Engineer: The target, a response regulator transcription factor from Micromonospora, offers helices bearing leucines and valines among charged residues. How does a binder cover the greasy parts while accommodating the charges?

Target sequence: EWEQVRQAHAELRGLLRRIDDPELRDRLDAVADRLVGAVNRPEGGATVPSTLSPRETDVLACVALGCTNADVADQLGLRPETVKSYLRSAMRKLGAHTRLEVVVAARRAGLLP

Starting binder: SDEDDEDEDEELDEEFDEFVSGILALLVILIIFVLEFIESANSSGNGSKANKKANQAIDVVEAEFDELVEEFEEEIEELERRQ

Co-folded model of the target and the binder:
């Protein structure tokens, strides 16, 4: 699905070159960028290099300290299954396949010290 | 422990896949619209009316985008509330 989003975005940008109206072209380009950015950065407005939500960031901070999912749940007032959900979402957004990889990726992105 | 961790992975994947699918649908709608706009402008030679319809279509796509984001946020909050 992400590959299809990137292909659609590229195709749209190619078509926009045929529009002579610069205001319309700029507006279409901005909307397309906003849509694609949401897949990488949901919500927009956050300045985090990755697209993590505040809850995903909180979960990763605890995981980086060595917390189990139960520990994270206790600290954040969440259910353990909710913690699993946030962790999986963060791993998907950062391209990580293990808990260690997601911590490393988050540090590279500047989300964790 | 390791045995408890896999129950909800499919729900997260489904939520994110639905969001991405919605974004893709909006991009495809924009592509179709732009193709029609270019054809219309070439045929009629002047696109004052086409520009008005273009801006209206963009407004609709932005509103639908805002709704997709809100629905995604609500689904995450609902998962949180099941504690």
């Amino acid at each position: 699905e992400w590959e299809q989003v990137r292909q659609a975005h590229a195709e749209l940008r190619g078509l926009l070159r045929r529009i002579d109206d610069p205001e319309l072209r700029d507006r279409l380009d901005a909307v397309a960028d906003r849509l694609v950015g949401a897949v990488n950065r949901p919500e927009g407005g956050a300045t985090v290099p990755s697209t993590l939500s505040p809850r995903e960031t909180d979960v990763l901070a605890c995981v980086a300290l060595g917390c189990t999912n139960a520990d994270v749940a206790d600290q954040l007032g969440l259910r353990p299954e909710t913690v699993k959900s946030y962790l999986r979402s963060a791993m998907r957004k950062l391209g990580a396949h293990t808990r260690l990889e997601v911590v490393v990726a988050a540090r590279r992105a500047g989300l964790l010290p | 422990s390791d045995e408890d961790d896999e129950d909800e992975d499919e729900e997260l994947d489904e939520e994110f896949d639905e969001f991405v699918s919605g974004i893709l649908a909006l991009l495809v709608i924009l592509i179709i619209f732009v193709l029609e706009f270019i054809e219309s402008a070439n045929s009629s030679g002047n696109g004052s009316k086409a520009n008005k319809k273009a801006n209206q279509a963009i407004d609709v796509v932005e509103a639908e985008f805002d709704e997709l984001v809100e629905e995604f946020e609500e689904e995450i909050e609902e998962l949180e509330r099941r504690q």

Analyst: This 83-residue minibinder lays two helices against that surface, the first largely through hydrophobic side chains, the second adding salt bridges. All structures and binding outcomes here are computed, not measured.

Engineer: Take D17S+I76V. Binder Asp17 only grazes target Glu1, as binder Ile76 does target Tyr86. How is the bound state affected?

Analyst: Its predicted stability is about the same, so the starting design remains the parent, the best so far. Binder Ser17 hydrogen-bonds to target Glu1, while Val76 has no lasting partner. The binder shifts and loses contact with target Ser85, Arg88 and Arg92, so gains and losses may cancel.

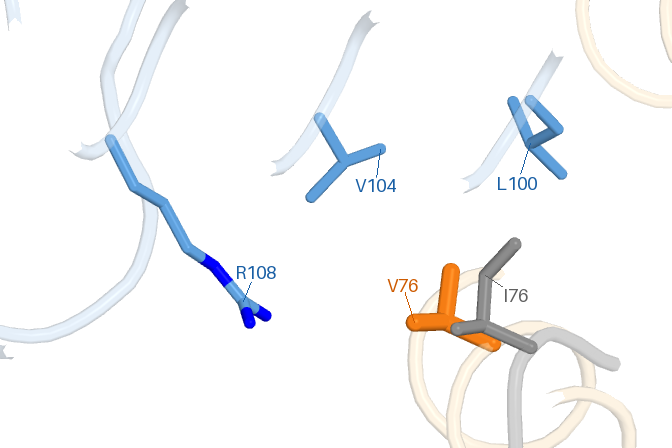
I76V near target Leu100, Val104 and Arg108, with the old side chain gray, the new one orange and target residues blue. Only one of the repeated predictions is pictured each time, with dashes for its possible hydrogen bonds; the discussion ignores those that don't recur across predictions.

Engineer: Binder Val20 touches target Glu1 and Val39, Ile38 touches target Arg18, and Phe72 has no regular partner. Does V20M+I38L+F72Y compromise recognition?

Analyst: No, predicted recognition improves, and this becomes the parent. In a shifted pose, binder Met20 adds target Trp2 and Val5, Leu38 adds target Ile19, and Tyr72 stays free. Binder Phe16 gains target Val39, though contacts with target Ser85, Arg88 and Arg92 go. Wider hydrophobic coverage probably helps, but no single mutation can be credited.

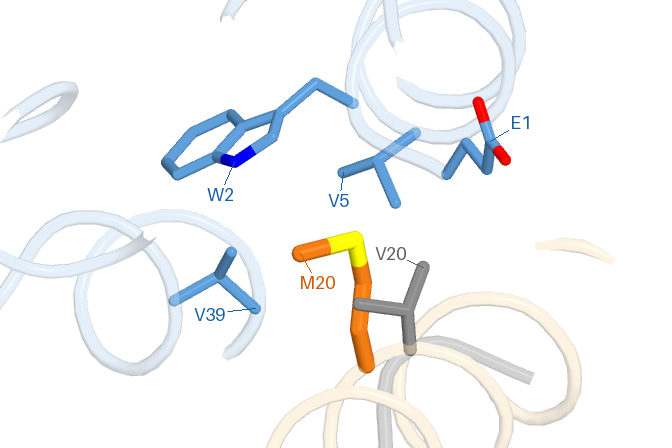
V20M with target Glu1, Trp2, Val5 and Val39.

Engineer: Binder Ile58 rests against target Arg27 and Leu28. Does I58V improve or spoil binding?

Analyst: Neither, in the prediction, and the parent stays. The binder shifts, but valine keeps both contacts, suggesting that the extra methyl group is dispensable.

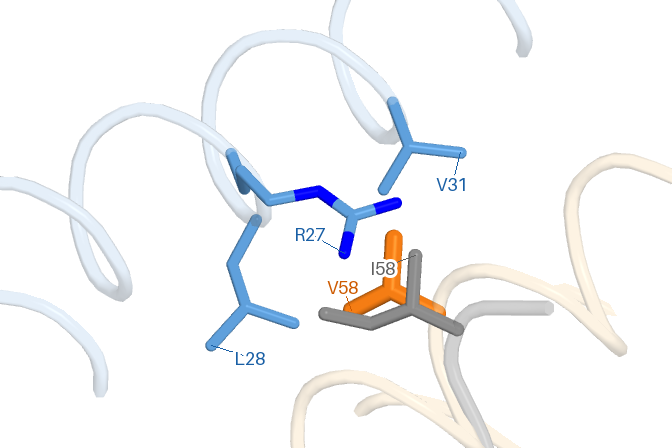
I58V with target Arg27, Leu28 and Val31.

Engineer: Binder Ala54, in the second helix, sits against target Leu24. What does A54R do to the bound state?

Analyst: It is predicted to be greatly destabilised, and the variant is dropped. No reliable pose emerges. Plausibly, a long, charged side chain cannot fit where a methyl group meets leucine.

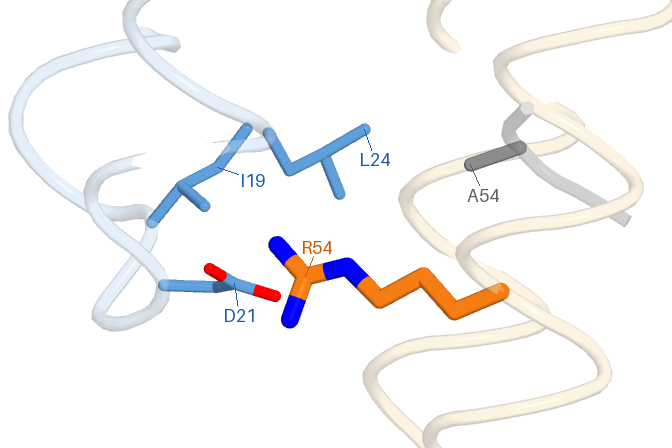
A54R overlaid on the parent's pose, with target Ile19, Asp21 and Leu24.

Engineer: Binder Phe37 touches target Ile19 and Leu24, Ile58 touches target Arg27 and Leu28, and Asp66 forms a salt bridge with target Arg34. Does F37Y+I58V+D66A compromise recognition?

Analyst: No, predicted recognition is essentially unaffected, and the parent stays. The packing persists, binder Tyr37 hydrogen-bonds to target Asp20, and the salt bridge disappears. Either that bridge matters little or its loss is offset.

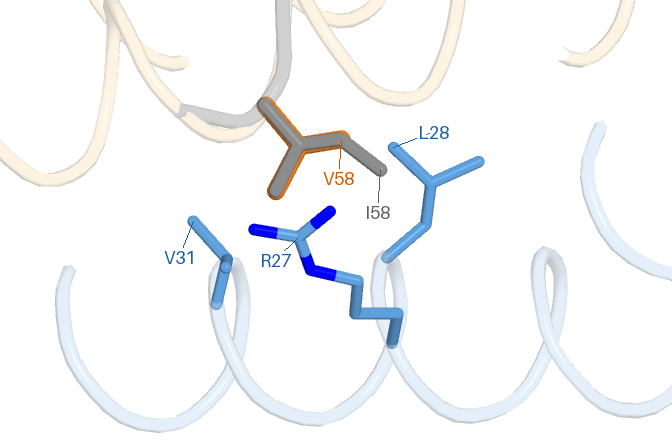
I58V with target Arg27, Leu28 and Val31.

Engineer: Binder Asp13 brushes target Arg99, and binder Leu35 lies on target Leu15. Does D13R+L35K improve or spoil binding?

Analyst: It improves predicted binding and becomes the parent. Binder Lys35 keeps the leucine contact and forms a salt bridge with target Glu11, while binder Arg13 finds no stable partner. Lysine's hydrocarbon stem and charged tip seem suited to this border, though the two mutations are not separated.

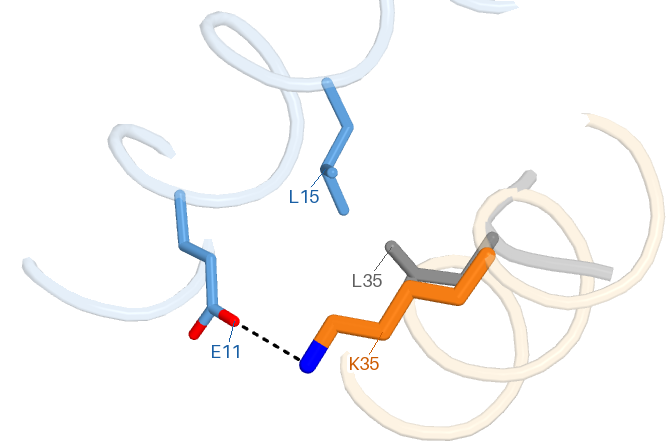
L35K with target Glu11 and Leu15.

Engineer: Binder Leu27 touches target Ala8, Leu35 and Val36; Ile31 touches target Ala8, Glu11 and Leu12; Ala54 touches target Leu24. How does L27I+I31Y+A54Q affect the bound state?

Analyst: It is strongly destabilised in the prediction, so the parent stays. With no trustworthy pose, crowding by the larger tyrosine and glutamine is only a guess.

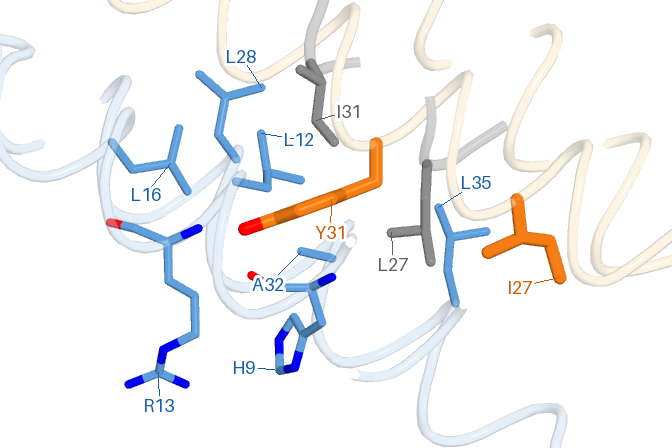
I31Y and L27I overlaid on the parent's pose, with target residues including Leu12, Leu28 and Leu35.

Engineer: Binder Leu24 lies against target Gln4 and Val5. Does L24H compromise recognition?

Analyst: No, modelled recognition is about the same, and the parent stays. Histidine touches the same pair, so this spot seems to accept some polarity.

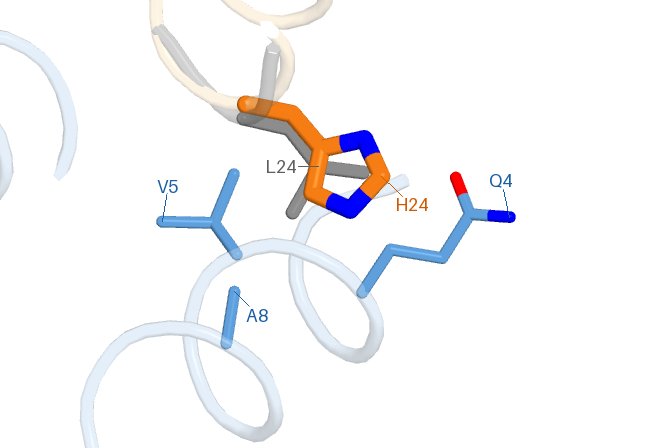
L24H with target Gln4, Val5 and Ala8.

Engineer: Binder Phe19 covers target Ala38 and Val39, Leu26 touches target Leu35, and Tyr72 now touches target His97. Does F19Y+L26E+Y72W improve or spoil binding?

Analyst: It spoils predicted binding badly and is dropped. The pose shifts: binder Tyr19 loses target Val39, Leu27 loses target Val36, and Trp72 meets target Pro42. Binder Glu26 puts a charge against target Leu35, probably at a cost in lost hydration, but any of the three mutations may contribute.

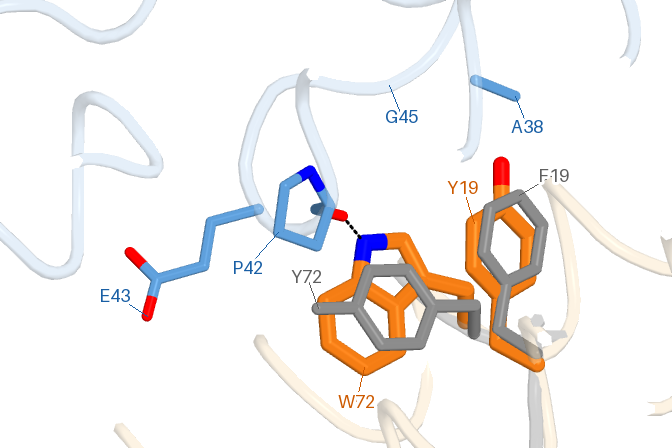
F19Y and Y72W with target Ala38, Pro42, Glu43 and Gly45.

Engineer: Binder Phe16 touches target Val39 and His97, and Leu27 touches target Ala8, Leu35 and Val36. What is the impact of F16Y+L27N?

Analyst: The modelled complex is destabilised, and the parent stays. Binder Tyr16 hydrogen-bonds to the backbone of target Val39, but Asn27 loses target Val36 and binder Val34 loses target Leu12. A polar amide in greasy surroundings is the likelier cause, though it is not isolated.

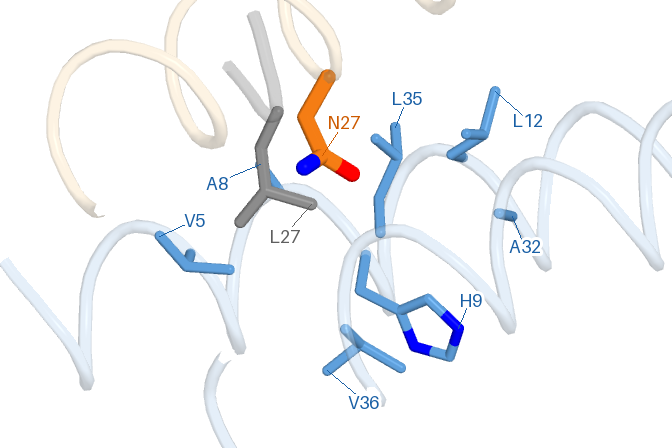
L27N with target residues including Ala8, Leu12, Leu35 and Val36.

Engineer: Binder Leu24 touches target Gln4 and Val5, while binder Glu80 currently lacks a partner. Does L24F+E80A compromise recognition?

Analyst: No, predicted recognition holds level, and the parent stays. In a shifted pose, binder Phe24 also reaches target Ala8 and Ala80 stays free. The added contact apparently counts for little.

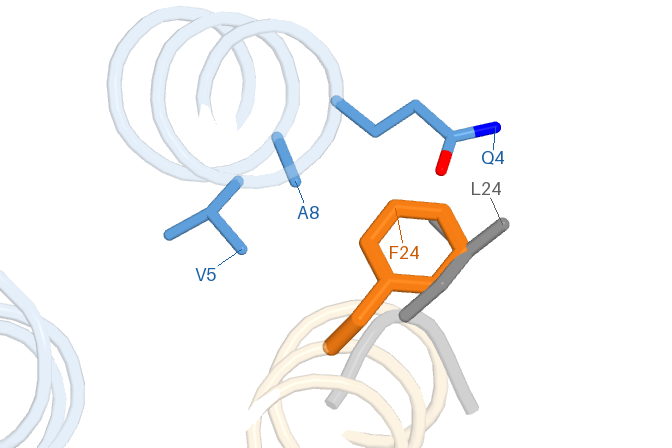
L24F with target Gln4, Val5 and Ala8.

Engineer: Does L24M, at that same binder leucine beside target Gln4 and Val5, improve or spoil binding?

Analyst: Neither is predicted, so the parent stays. Methionine also adds target Ala8. With histidine, phenylalanine and methionine all tolerated, the position looks permissive.

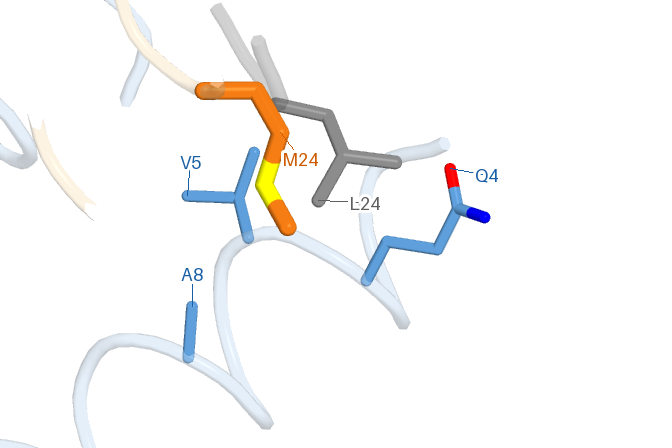
L24M with target Gln4, Val5 and Ala8.

Engineer: Binder Phe16 touches target Val39 and His97, Asp17 sits near the like charge of target Glu1, and Ile23 touches target Leu35 and Val39. How does F16W+D17R+I23F affect the bound state?

Analyst: It is predicted to be severely destabilised, and the variant is dropped. There is no dependable pose to interpret. Arginine could relieve the repulsion, but two enlarged side chains may overcrowd target Val39.

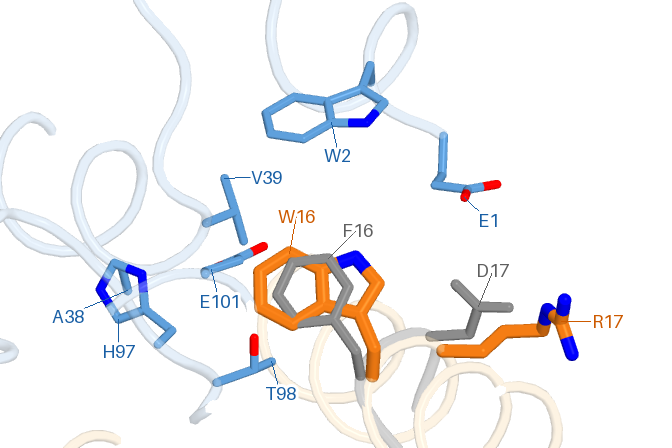
F16W and D17R overlaid on the parent's pose, with target residues including Glu1, Val39 and His97.

Engineer: Binder Asp9 makes no consistent target contact. Does D9E compromise recognition?

Analyst: No, computed recognition is much the same, and the parent stays. The longer glutamate reaches target Arg99 but forms no salt bridge, perhaps explaining the lack of gain.

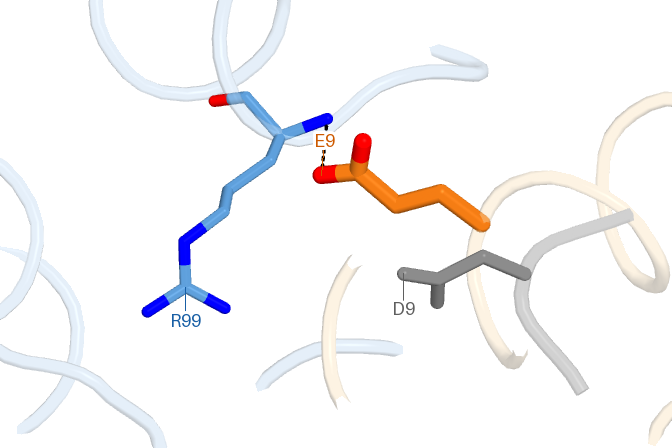
D9E with target Arg99.

Engineer: Binder Phe37 rests on target Ile19 and Leu24. Does F37Y alone improve or spoil binding?

Analyst: It seems to do neither in the prediction, and the parent stays. Tyrosine keeps both contacts, here without a hydrogen bond, so the ring probably does the work.

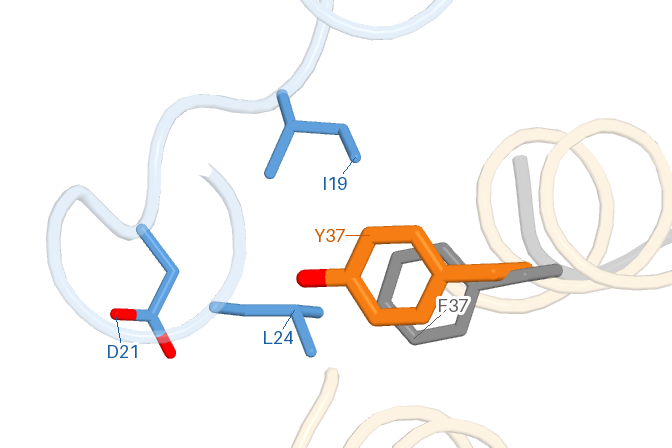
F37Y with target Ile19, Asp21 and Leu24.

Engineer: Binder Glu8, early in the first helix, has no firm contact in this parent. What does E8F do to the bound state?

Analyst: It is predicted to be stabilised, and this becomes the parent. Binder Phe8 lies against target Lys84, plausibly covering the lysine's hydrocarbon stem. A charged residue can offer packing surface too.

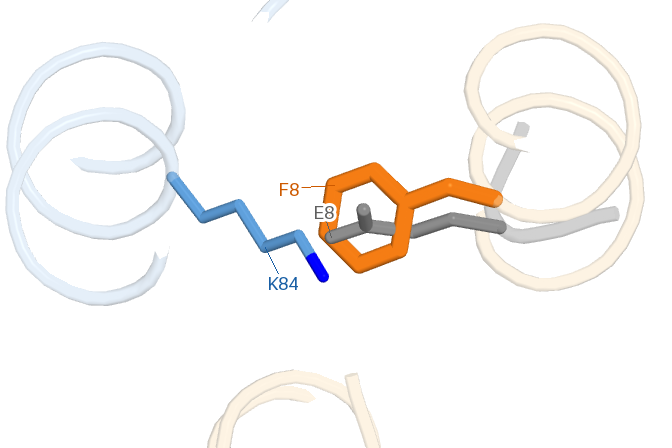
E8F with target Lys84.

Engineer: Binder Met20 nestles among target Glu1, Trp2, Val5 and Val39. Does M20F compromise recognition?

Analyst: Yes, predicted recognition is compromised, and the parent stays. Phenylalanine touches the same residues, but binder Ser21 loses its hydrogen bond to target Glu1. A rigid ring may fit less comfortably than flexible methionine.

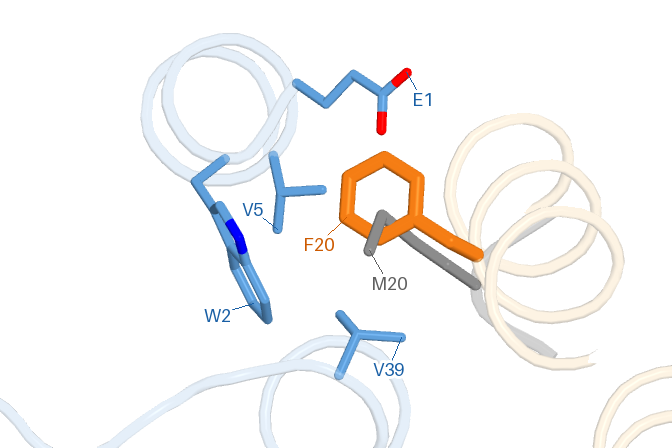
M20F with target Glu1, Trp2, Val5 and Val39.

Engineer: Binder Asp5 touches target Thr68, hydrogen-bonds to target Asn69 and forms a salt bridge with target Arg99. Does D5Q improve or spoil binding?

Analyst: Neither, as modelled, so the parent stays. Glutamine hydrogen-bonds to target Asn69 and Arg99, which may compensate for the lost charge pair.

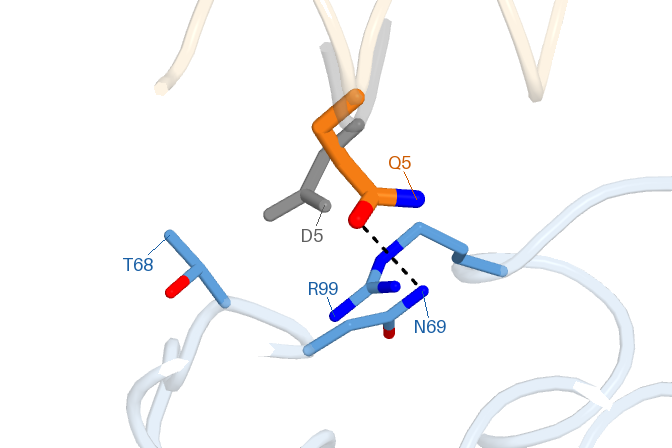
D5Q with target Thr68, Asn69 and Arg99.

Engineer: Binder Phe37 touches target Ile19 and Leu24, Ile58 touches target Arg27 and Leu28, and Glu74 has no regular partner. How does F37Y+I58V+E74R affect the bound state?

Analyst: Its predicted stability is essentially unaltered, and the parent stays. Binder Tyr37 and Val58 keep those contacts and Arg74 stays free, consistent with the earlier tolerance at 37 and 58.

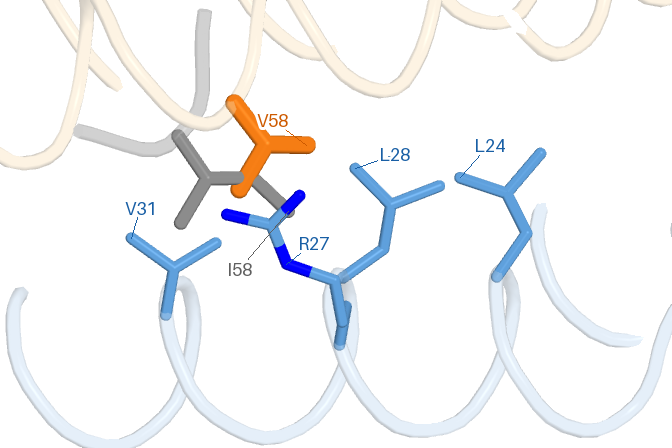
I58V with target Leu24, Arg27, Leu28 and Val31.

Engineer: Which design is best overall?

Analyst: The one carrying E8F+D13R+V20M+L35K+I38L+F72Y. It is predicted to bind far better than the start, with a confidently modelled interface.

Final binder: SDEDDEDFDEELREEFDEFMSGILALLVILIIFVKEFLESANSSGNGSKANKKANQAIDVVEAEFDELVEEYEEEIEELERRQ

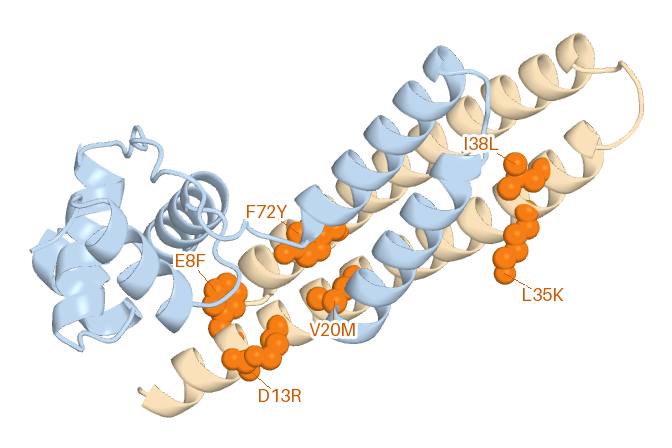
The final complex, with the target pale blue, the binder pale orange and side chains that differ from the start as orange spheres.

Engineer: What does this target want from a binder?

Analyst: The predictions favor a hydrophobic face along binder positions 16, 19, 20, 23, 26, 27, 30, 31, 34, 37 and 38, covering target residues such as Val5, Leu12, Ile19, Leu35 and Val39. They favor methionine over phenylalanine at binder position 20, phenylalanine at 8 against target Lys84 and, with shared credit, leucine at 38 and lysine at 35 beside target Glu11. The second helix keeps a small Ala54 against target Leu24, and acidic Asp59 and Glu62 paired with target Arg27, though those two are never varied.

Binder positions 5, 9, 24, 37 and 58 tolerate the replacements tried, without predicted gain. The predictions argue against arginine at 54 and, from combined mutations only, against polar side chains at 26 and 27 or extra bulk at 16, 23 and 31.